Antibody replacements at a helical surface of CbpM

The target is the chaperone modulatory protein CbpM from Betaproteobacteria: MRTPNQRHSHEEWEHTTEEVDLKIVQLAVMCNIRLLEPGVINRVLDNDTSLCHSDHQGAFEQLRGMVFLHYEIQKRLAGELGAADAAEVVARVRQHLLVRVGTQLGTPR

The starting binder is an antibody Fv: VH: QVQLQQSGPELVRPGASVKISCKASGYNFENSSINWVKQRPGQGLEWIGWIFPGRVSTKYNEKFKGKATLTVDKSSSTAFMQLSSLTSEDSAVYFCATRVNFDSEYWGQGTTVTVSS VL: DIVMTQAAFSNPVTLGTSASISCRSSKSLLDDDIIPYFYWYLQRPGQSPQLLIYRISKRASGVPDRFSGSGSGTDFALRISRVEAEDVGVYYCGQDHDAGQTFGTGTKLELK

Modelled complex:
């Protein structure tokens, strides 16, 4: 069992990670982008503005920013907690998102 | 509009400590890491460590553990690096840097630390 | 502990011609995730480093299209077409994997 400080840190990382990932889902829906389809996330990273209607380019820019933050959080999470504990945080967040947004993230497990 | 403004040059004696500041503006301070980099005269870039203000998480280059300490003040959007037990090997320019997106990275102007007897 | 190695000097170049700068990593930077954390930087005399290339081959914001990056595994290159006087300086490759950040040894670009 983890110490109280370790449980508090994991819970804060879960909250931070979930807030970012939920915003990503909301922005992806606004842009009509299915991030989990093969190759799509790379096109987002490459700033392929053709993925998103011209009326939603502001949301596309925000989506790119939140995807950047998602990867920053993943890198720092692994650096602070180590790989095993980071994987647990990621798994719990994924489960929470599946409950909240159904299948919007693409293929459920 | 993103800017990292570092504190001014420091002239210090061996054995002392120095604390360098890096004030960030123009982006959400909690959403990106601040990296610290050392450059000795005529030499290359050496990574010291990063601090992620959102969780106050740190990672250090093993070479700088015990030498450098990274902290932040969220209310002023300022990162700090303290260097302890200074020797002539610590004389260098020190940079802070941050990436705010995949394609954008900003560097402070550098802070020169000179350790002399 | 990833070591990034560069030659200390490029061949001197004439304005308007092309230059190429190489970087070799001591370990493969093969990517089992979406983001290869490989970068190129320019440090002009008396200035802070400037990001030129991210994700091996993508130009950073505001970087002219005469800069291009390529490579994979352990071997990476930066190409500068139509070299201009403002391109003079030291070029560093860098990696930012979860072991921490590492910079290459730097390659000085000089004009003939």

The site is helical, with hydrophobic residues such as Trp13, Leu45, Phe68, Tyr71 and Ile73 among charged ones such as Glu12, Asp46, Glu72, Lys75 and Arg76. Binder residues carry H: for the heavy chain or L: for the light, numbered sequentially along each chain; target residues have no prefix. All structures and binding effects here come from computer prediction, not laboratory measurement. Each design is built on and compared with the parent, the best design so far.

What does H:Ser33Ala + H:Asn101Val do? The design is predicted to bind more tightly and becomes the parent. In CDR-H1, serine's hydrogen bond to Arg76 gives way to alanine resting against that residue and bonding to Glu72 through a backbone group. In CDR-H3, valine only grazes Phe68, as asparagine did. H:Phe52 also gains contact with Glu72, suggesting a snugger fit, though neither replacement can be credited alone.

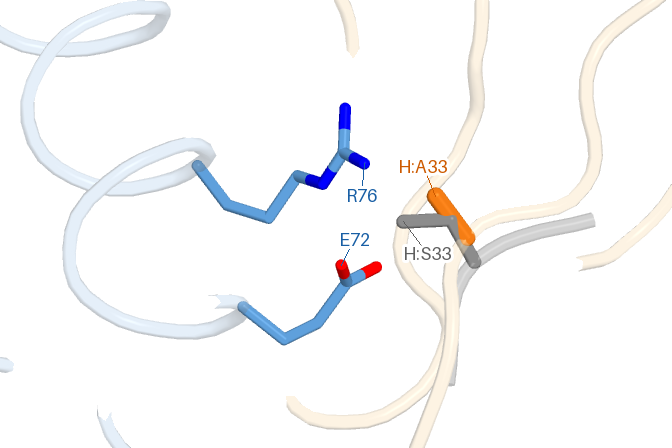
H:Ser33Ala beside Glu72 and Arg76, with the old side chain gray, the new one orange and target residues blue. Only one of the repeated predictions is pictured each time, with dashes for its possible hydrogen bonds; some don't hold up in repeat predictions, and the text doesn't count them.

How does H:Asn31Tyr + L:Ile35Leu fare? It ranks far worse, so the parent stays. Tyrosine in CDR-H1 keeps asparagine's contact with Leu69, and leucine in CDR-L1 keeps isoleucine's with Leu45 and Tyr71. Elsewhere, H:Ala33 loses its hold on Glu72 and Arg76, which may matter more than anything at the replaced positions.

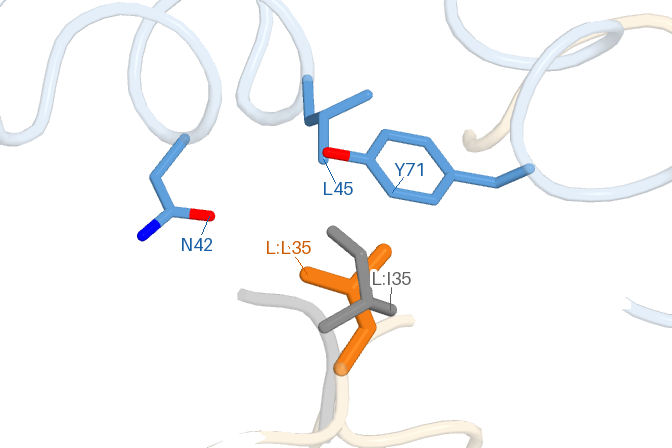
L:Ile35Leu with Asn42, Leu45 and Tyr71.

What follows from H:Val101Leu + L:Asp98Tyr? The modelled interaction gets stronger, and both replacements are carried forward. The longer leucine settles against Phe68. In CDR-L3, where aspartate had no stable partner, tyrosine lies across Lys75, Ala78, Gly79 and Ala83, and H:Lys59 gains a hydrogen bond to the Gly79 backbone. Small residues leave a helix face open to a flat ring, so either replacement plausibly helps by burying more surface.

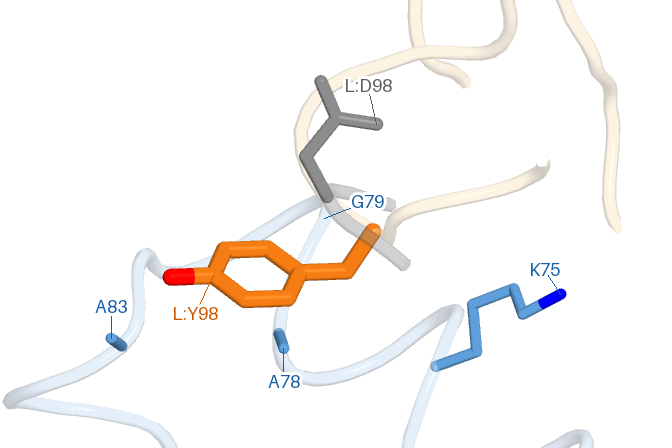
L:Asp98Tyr with Lys75, Ala78, Gly79 and Ala83.

What happens with H:Gly54Leu in CDR-H2? This design is predicted to bind more tightly and takes over as parent. Glycine made no lasting contact, whereas leucine reaches Thr16 and Ile73, and neighbouring H:Arg55 now meets Thr16 too. The likely benefit is nonpolar surface that previously went uncovered.

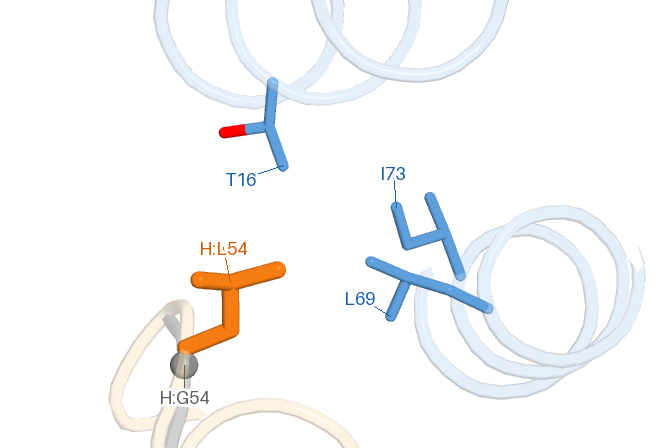
H:Gly54Leu with Thr16, Leu69 and Ile73.

Where does H:Arg99Ser + L:Ile35Leu rank? About level with the parent, which is retained. Serine in CDR-H3 still touches Phe68 and removes a positive charge near Lys75 and Arg76, while leucine adds Leu45 to the existing Tyr71 contact. Both look helpful on paper, and the contacts do not explain why nothing is gained.

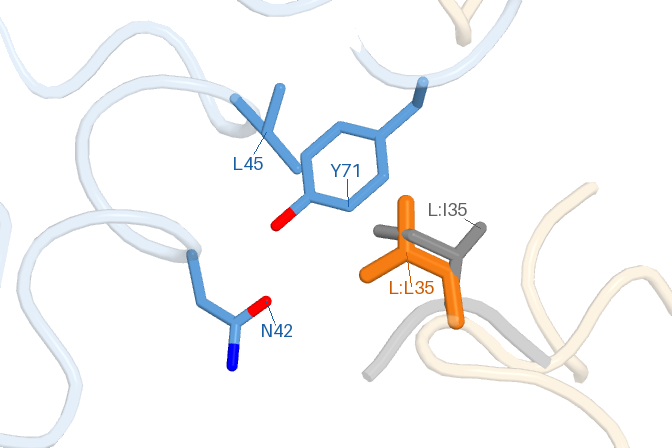
L:Ile35Leu with Asn42, Leu45 and Tyr71.

What is the effect of H:Leu54Met + H:Asp103Asn? Predicted binding is essentially unchanged, and neither is kept. Methionine covers Thr16 and Ile73 as leucine does, and extends to Leu69. Asparagine in CDR-H3, like aspartate, only brushes Arg64. The patch under H:54 seems to accept either hydrophobic side chain.

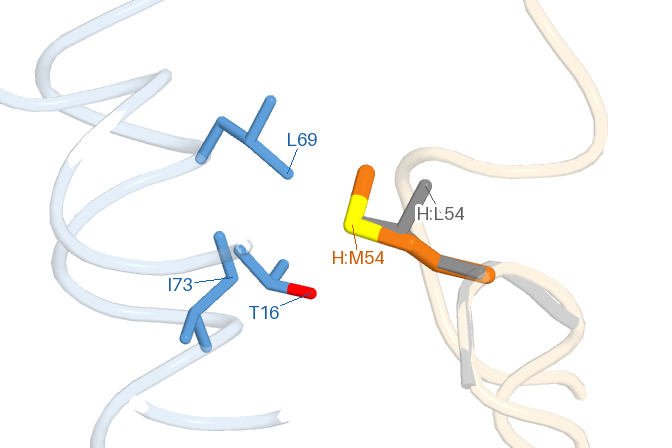
H:Leu54Met with Thr16, Leu69 and Ile73.

How does L:Ile34Pro in CDR-L1 compare? It ranks about the same, leaving the parent in place. Isoleucine only skims Asn42 and Tyr71, and proline skims just Tyr71. There is probably little to lose at this rim position.

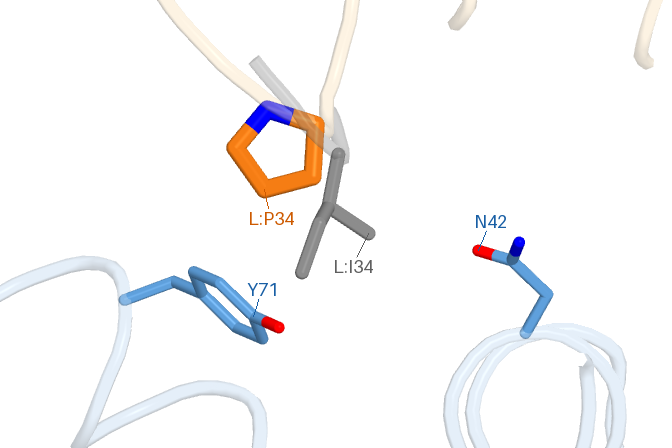
L:Ile34Pro with Asn42 and Tyr71.

What comes of H:Leu54Gly + L:Tyr98Gly? The design is predicted to bind more weakly and is dropped. The glycines give up leucine's contact with Thr16 and Ile73 and tyrosine's with Lys75, Ala78 and Ala83, and the bond from H:Lys59 to Gly79 disappears. This fits the earlier gains, although the tyrosine's own share remains unknown.

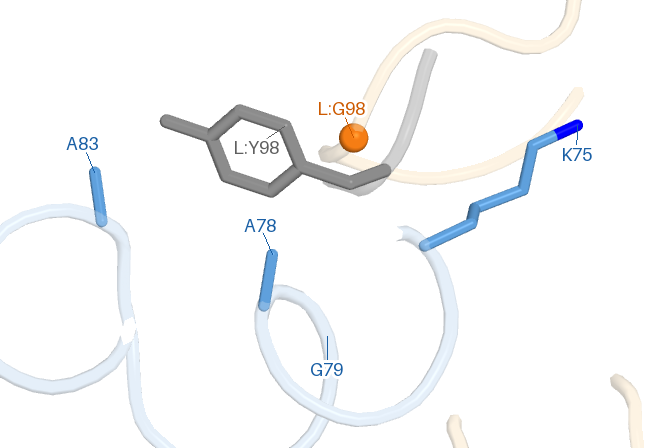
L:Tyr98Gly with Lys75, Ala78, Gly79 and Ala83.

How does H:Ala33Arg + H:Phe52Gln turn out? It ranks far worse and is discarded. In the parent, alanine sits against Glu72 and Arg76, and the CDR-H2 phenylalanine touches both as well as Trp13 and Ile73. The new complex cannot be placed reliably, so any explanation is tentative: arginine may crowd and repel Arg76, and polar glutamine may be a poor substitute for the ring.

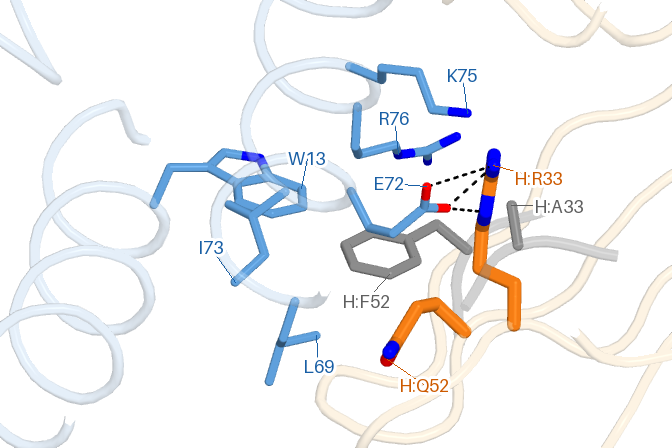
H:Phe52Gln and H:Ala33Arg with Trp13, Leu69, Glu72, Ile73, Lys75 and Arg76.

What does H:Trp50Val in CDR-H2 bring? The modelled interaction gets much weaker, so tryptophan stays. Valine still touches Arg76, but the binder shifts: H:Ala33 leaves Arg76, H:Asn31 leaves Leu69, and H:Leu54 moves from Thr16 to Glu19. A new salt bridge from H:Arg55 to Glu19 does not compensate. The broad indole, well suited to lying against arginine, probably steadies the whole arrangement.

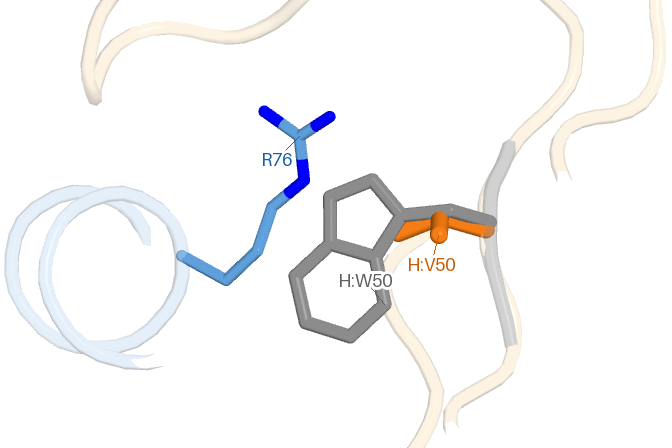
H:Trp50Val beside Arg76, with the old binder laid onto the new pose.

What about H:Ala33His + H:Phe52Gln? This design ranks far below the parent and is set aside. Again no trustworthy binding geometry emerges to replace the contacts around Glu72 and Arg76. The shared glutamine is a suspect, but histidine, like arginine, is much bulkier than alanine, so the causes cannot be separated.

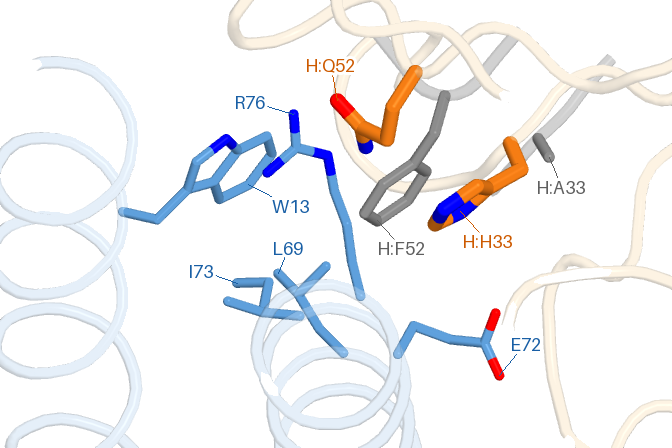
H:Phe52Gln and H:Ala33His with Trp13, Leu69, Glu72, Ile73 and Arg76.

What does H:Asn31Tyr do alone? Predicted binding holds about steady, and the parent is unchanged. Tyrosine keeps Leu69 and adds Met66, to no evident benefit. Since L:Ile35Leu also appeared in a neutral design, their earlier large loss may reflect the combination or the older parent.

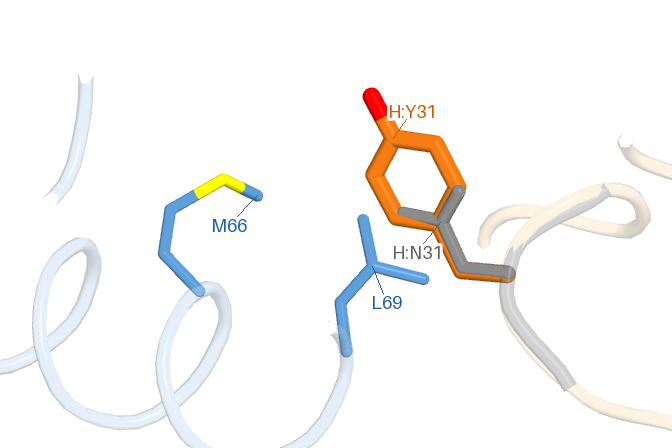
H:Asn31Tyr with Met66 and Leu69.

What results from L:Tyr37Phe + L:Asp96Pro? The design is predicted to bind much more weakly and is not kept. In CDR-L1, the ring swaps Lys75 for Tyr71. In CDR-L3, aspartate held Lys75 by a salt bridge and a backbone hydrogen bond, whereas uncharged proline hardly reaches it. H:Leu101 also loses Phe68. Releasing Lys75 is the likely cost, and both replacements take part in that.

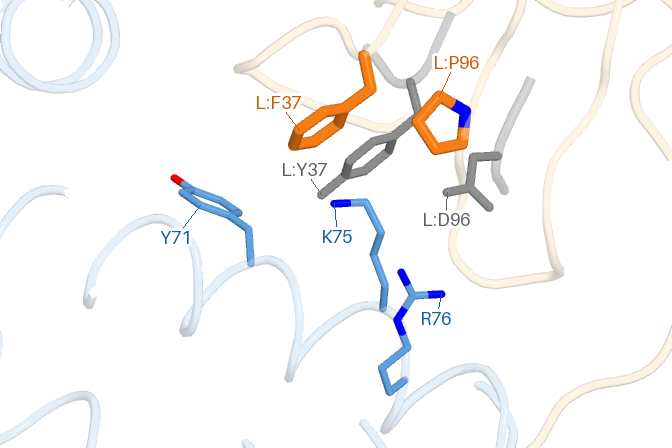
L:Tyr37Phe and L:Asp96Pro with Tyr71, Lys75 and Arg76.

How does H:Arg99Tyr perform? The modelled interaction is about as strong as before, so arginine remains. Tyrosine keeps the Phe68 contact without placing a positive charge near Lys75 and Arg76. Together with the serine result, this suggests that neither charge nor size matters much here.

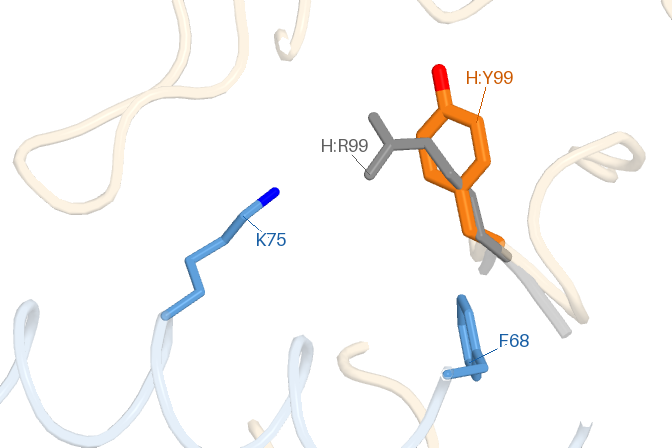
H:Arg99Tyr with Phe68 and Lys75.

What is the outcome of H:Phe52Ile + L:Tyr54Trp? It ranks far worse, and the parent stands. Of phenylalanine's partners, isoleucine keeps only Trp13, losing Glu72, Ile73 and Arg76. The framework position L:54 stays marginal, near Asp46 before and Leu45 after. The binder shifts, breaking the hydrogen bond from H:Ser57 to Glu80. Loss of the phenyl ring is the likelier cause, though it is never tested alone.

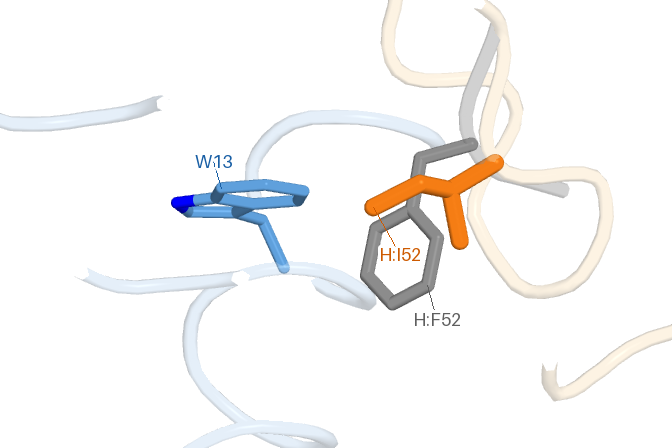
H:Phe52Ile beside Trp13, with the old binder laid onto the new pose.

The best design overall carries H:Ser33Ala + H:Gly54Leu + H:Asn101Leu + L:Asp98Tyr. It ranks far better than the start, and its interface is predicted with confidence.

Its sequence is: VH: QVQLQQSGPELVRPGASVKISCKASGYNFENSAINWVKQRPGQGLEWIGWIFPLRVSTKYNEKFKGKATLTVDKSSSTAFMQLSSLTSEDSAVYFCATRVLFDSEYWGQGTTVTVSS VL: DIVMTQAAFSNPVTLGTSASISCRSSKSLLDDDIIPYFYWYLQRPGQSPQLLIYRISKRASGVPDRFSGSGSGTDFALRISRVEAEDVGVYYCGQDHYAGQTFGTGTKLELK

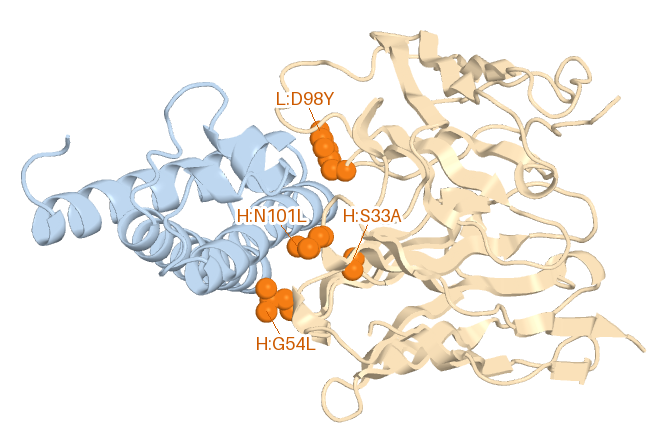
The final complex, with the target pale blue, the binder pale orange and side chains that differ from the start as orange spheres.

What does this target want from a binder? The predictions favor large aromatics at H:50 and H:52 and a small residue at H:33, gathered around Arg76, with L:Asp96 and L:Tyr37 holding Lys75. Around that core they favor leucine or methionine at H:54 over Thr16 and Ile73, and the pairing of H:Leu101 on Phe68 with L:Tyr98 along the helix from Lys75 to Ala83. The final model also keeps H:Phe102 on Leu45, Phe68 and Tyr71, and salt bridges from H:Arg55 to Glu12 and from L:Arg55 and L:Lys58 to Asp46, though these binder positions are never varied.

The models argue against shrinking H:Trp50, giving up the H:52 ring, especially alongside bulk at H:33, releasing Lys75, or stripping H:54 and L:98 to glycine. Single replacements at H:31, H:99 and L:34 make little predicted difference, even when they add a contact or remove a nearby like charge.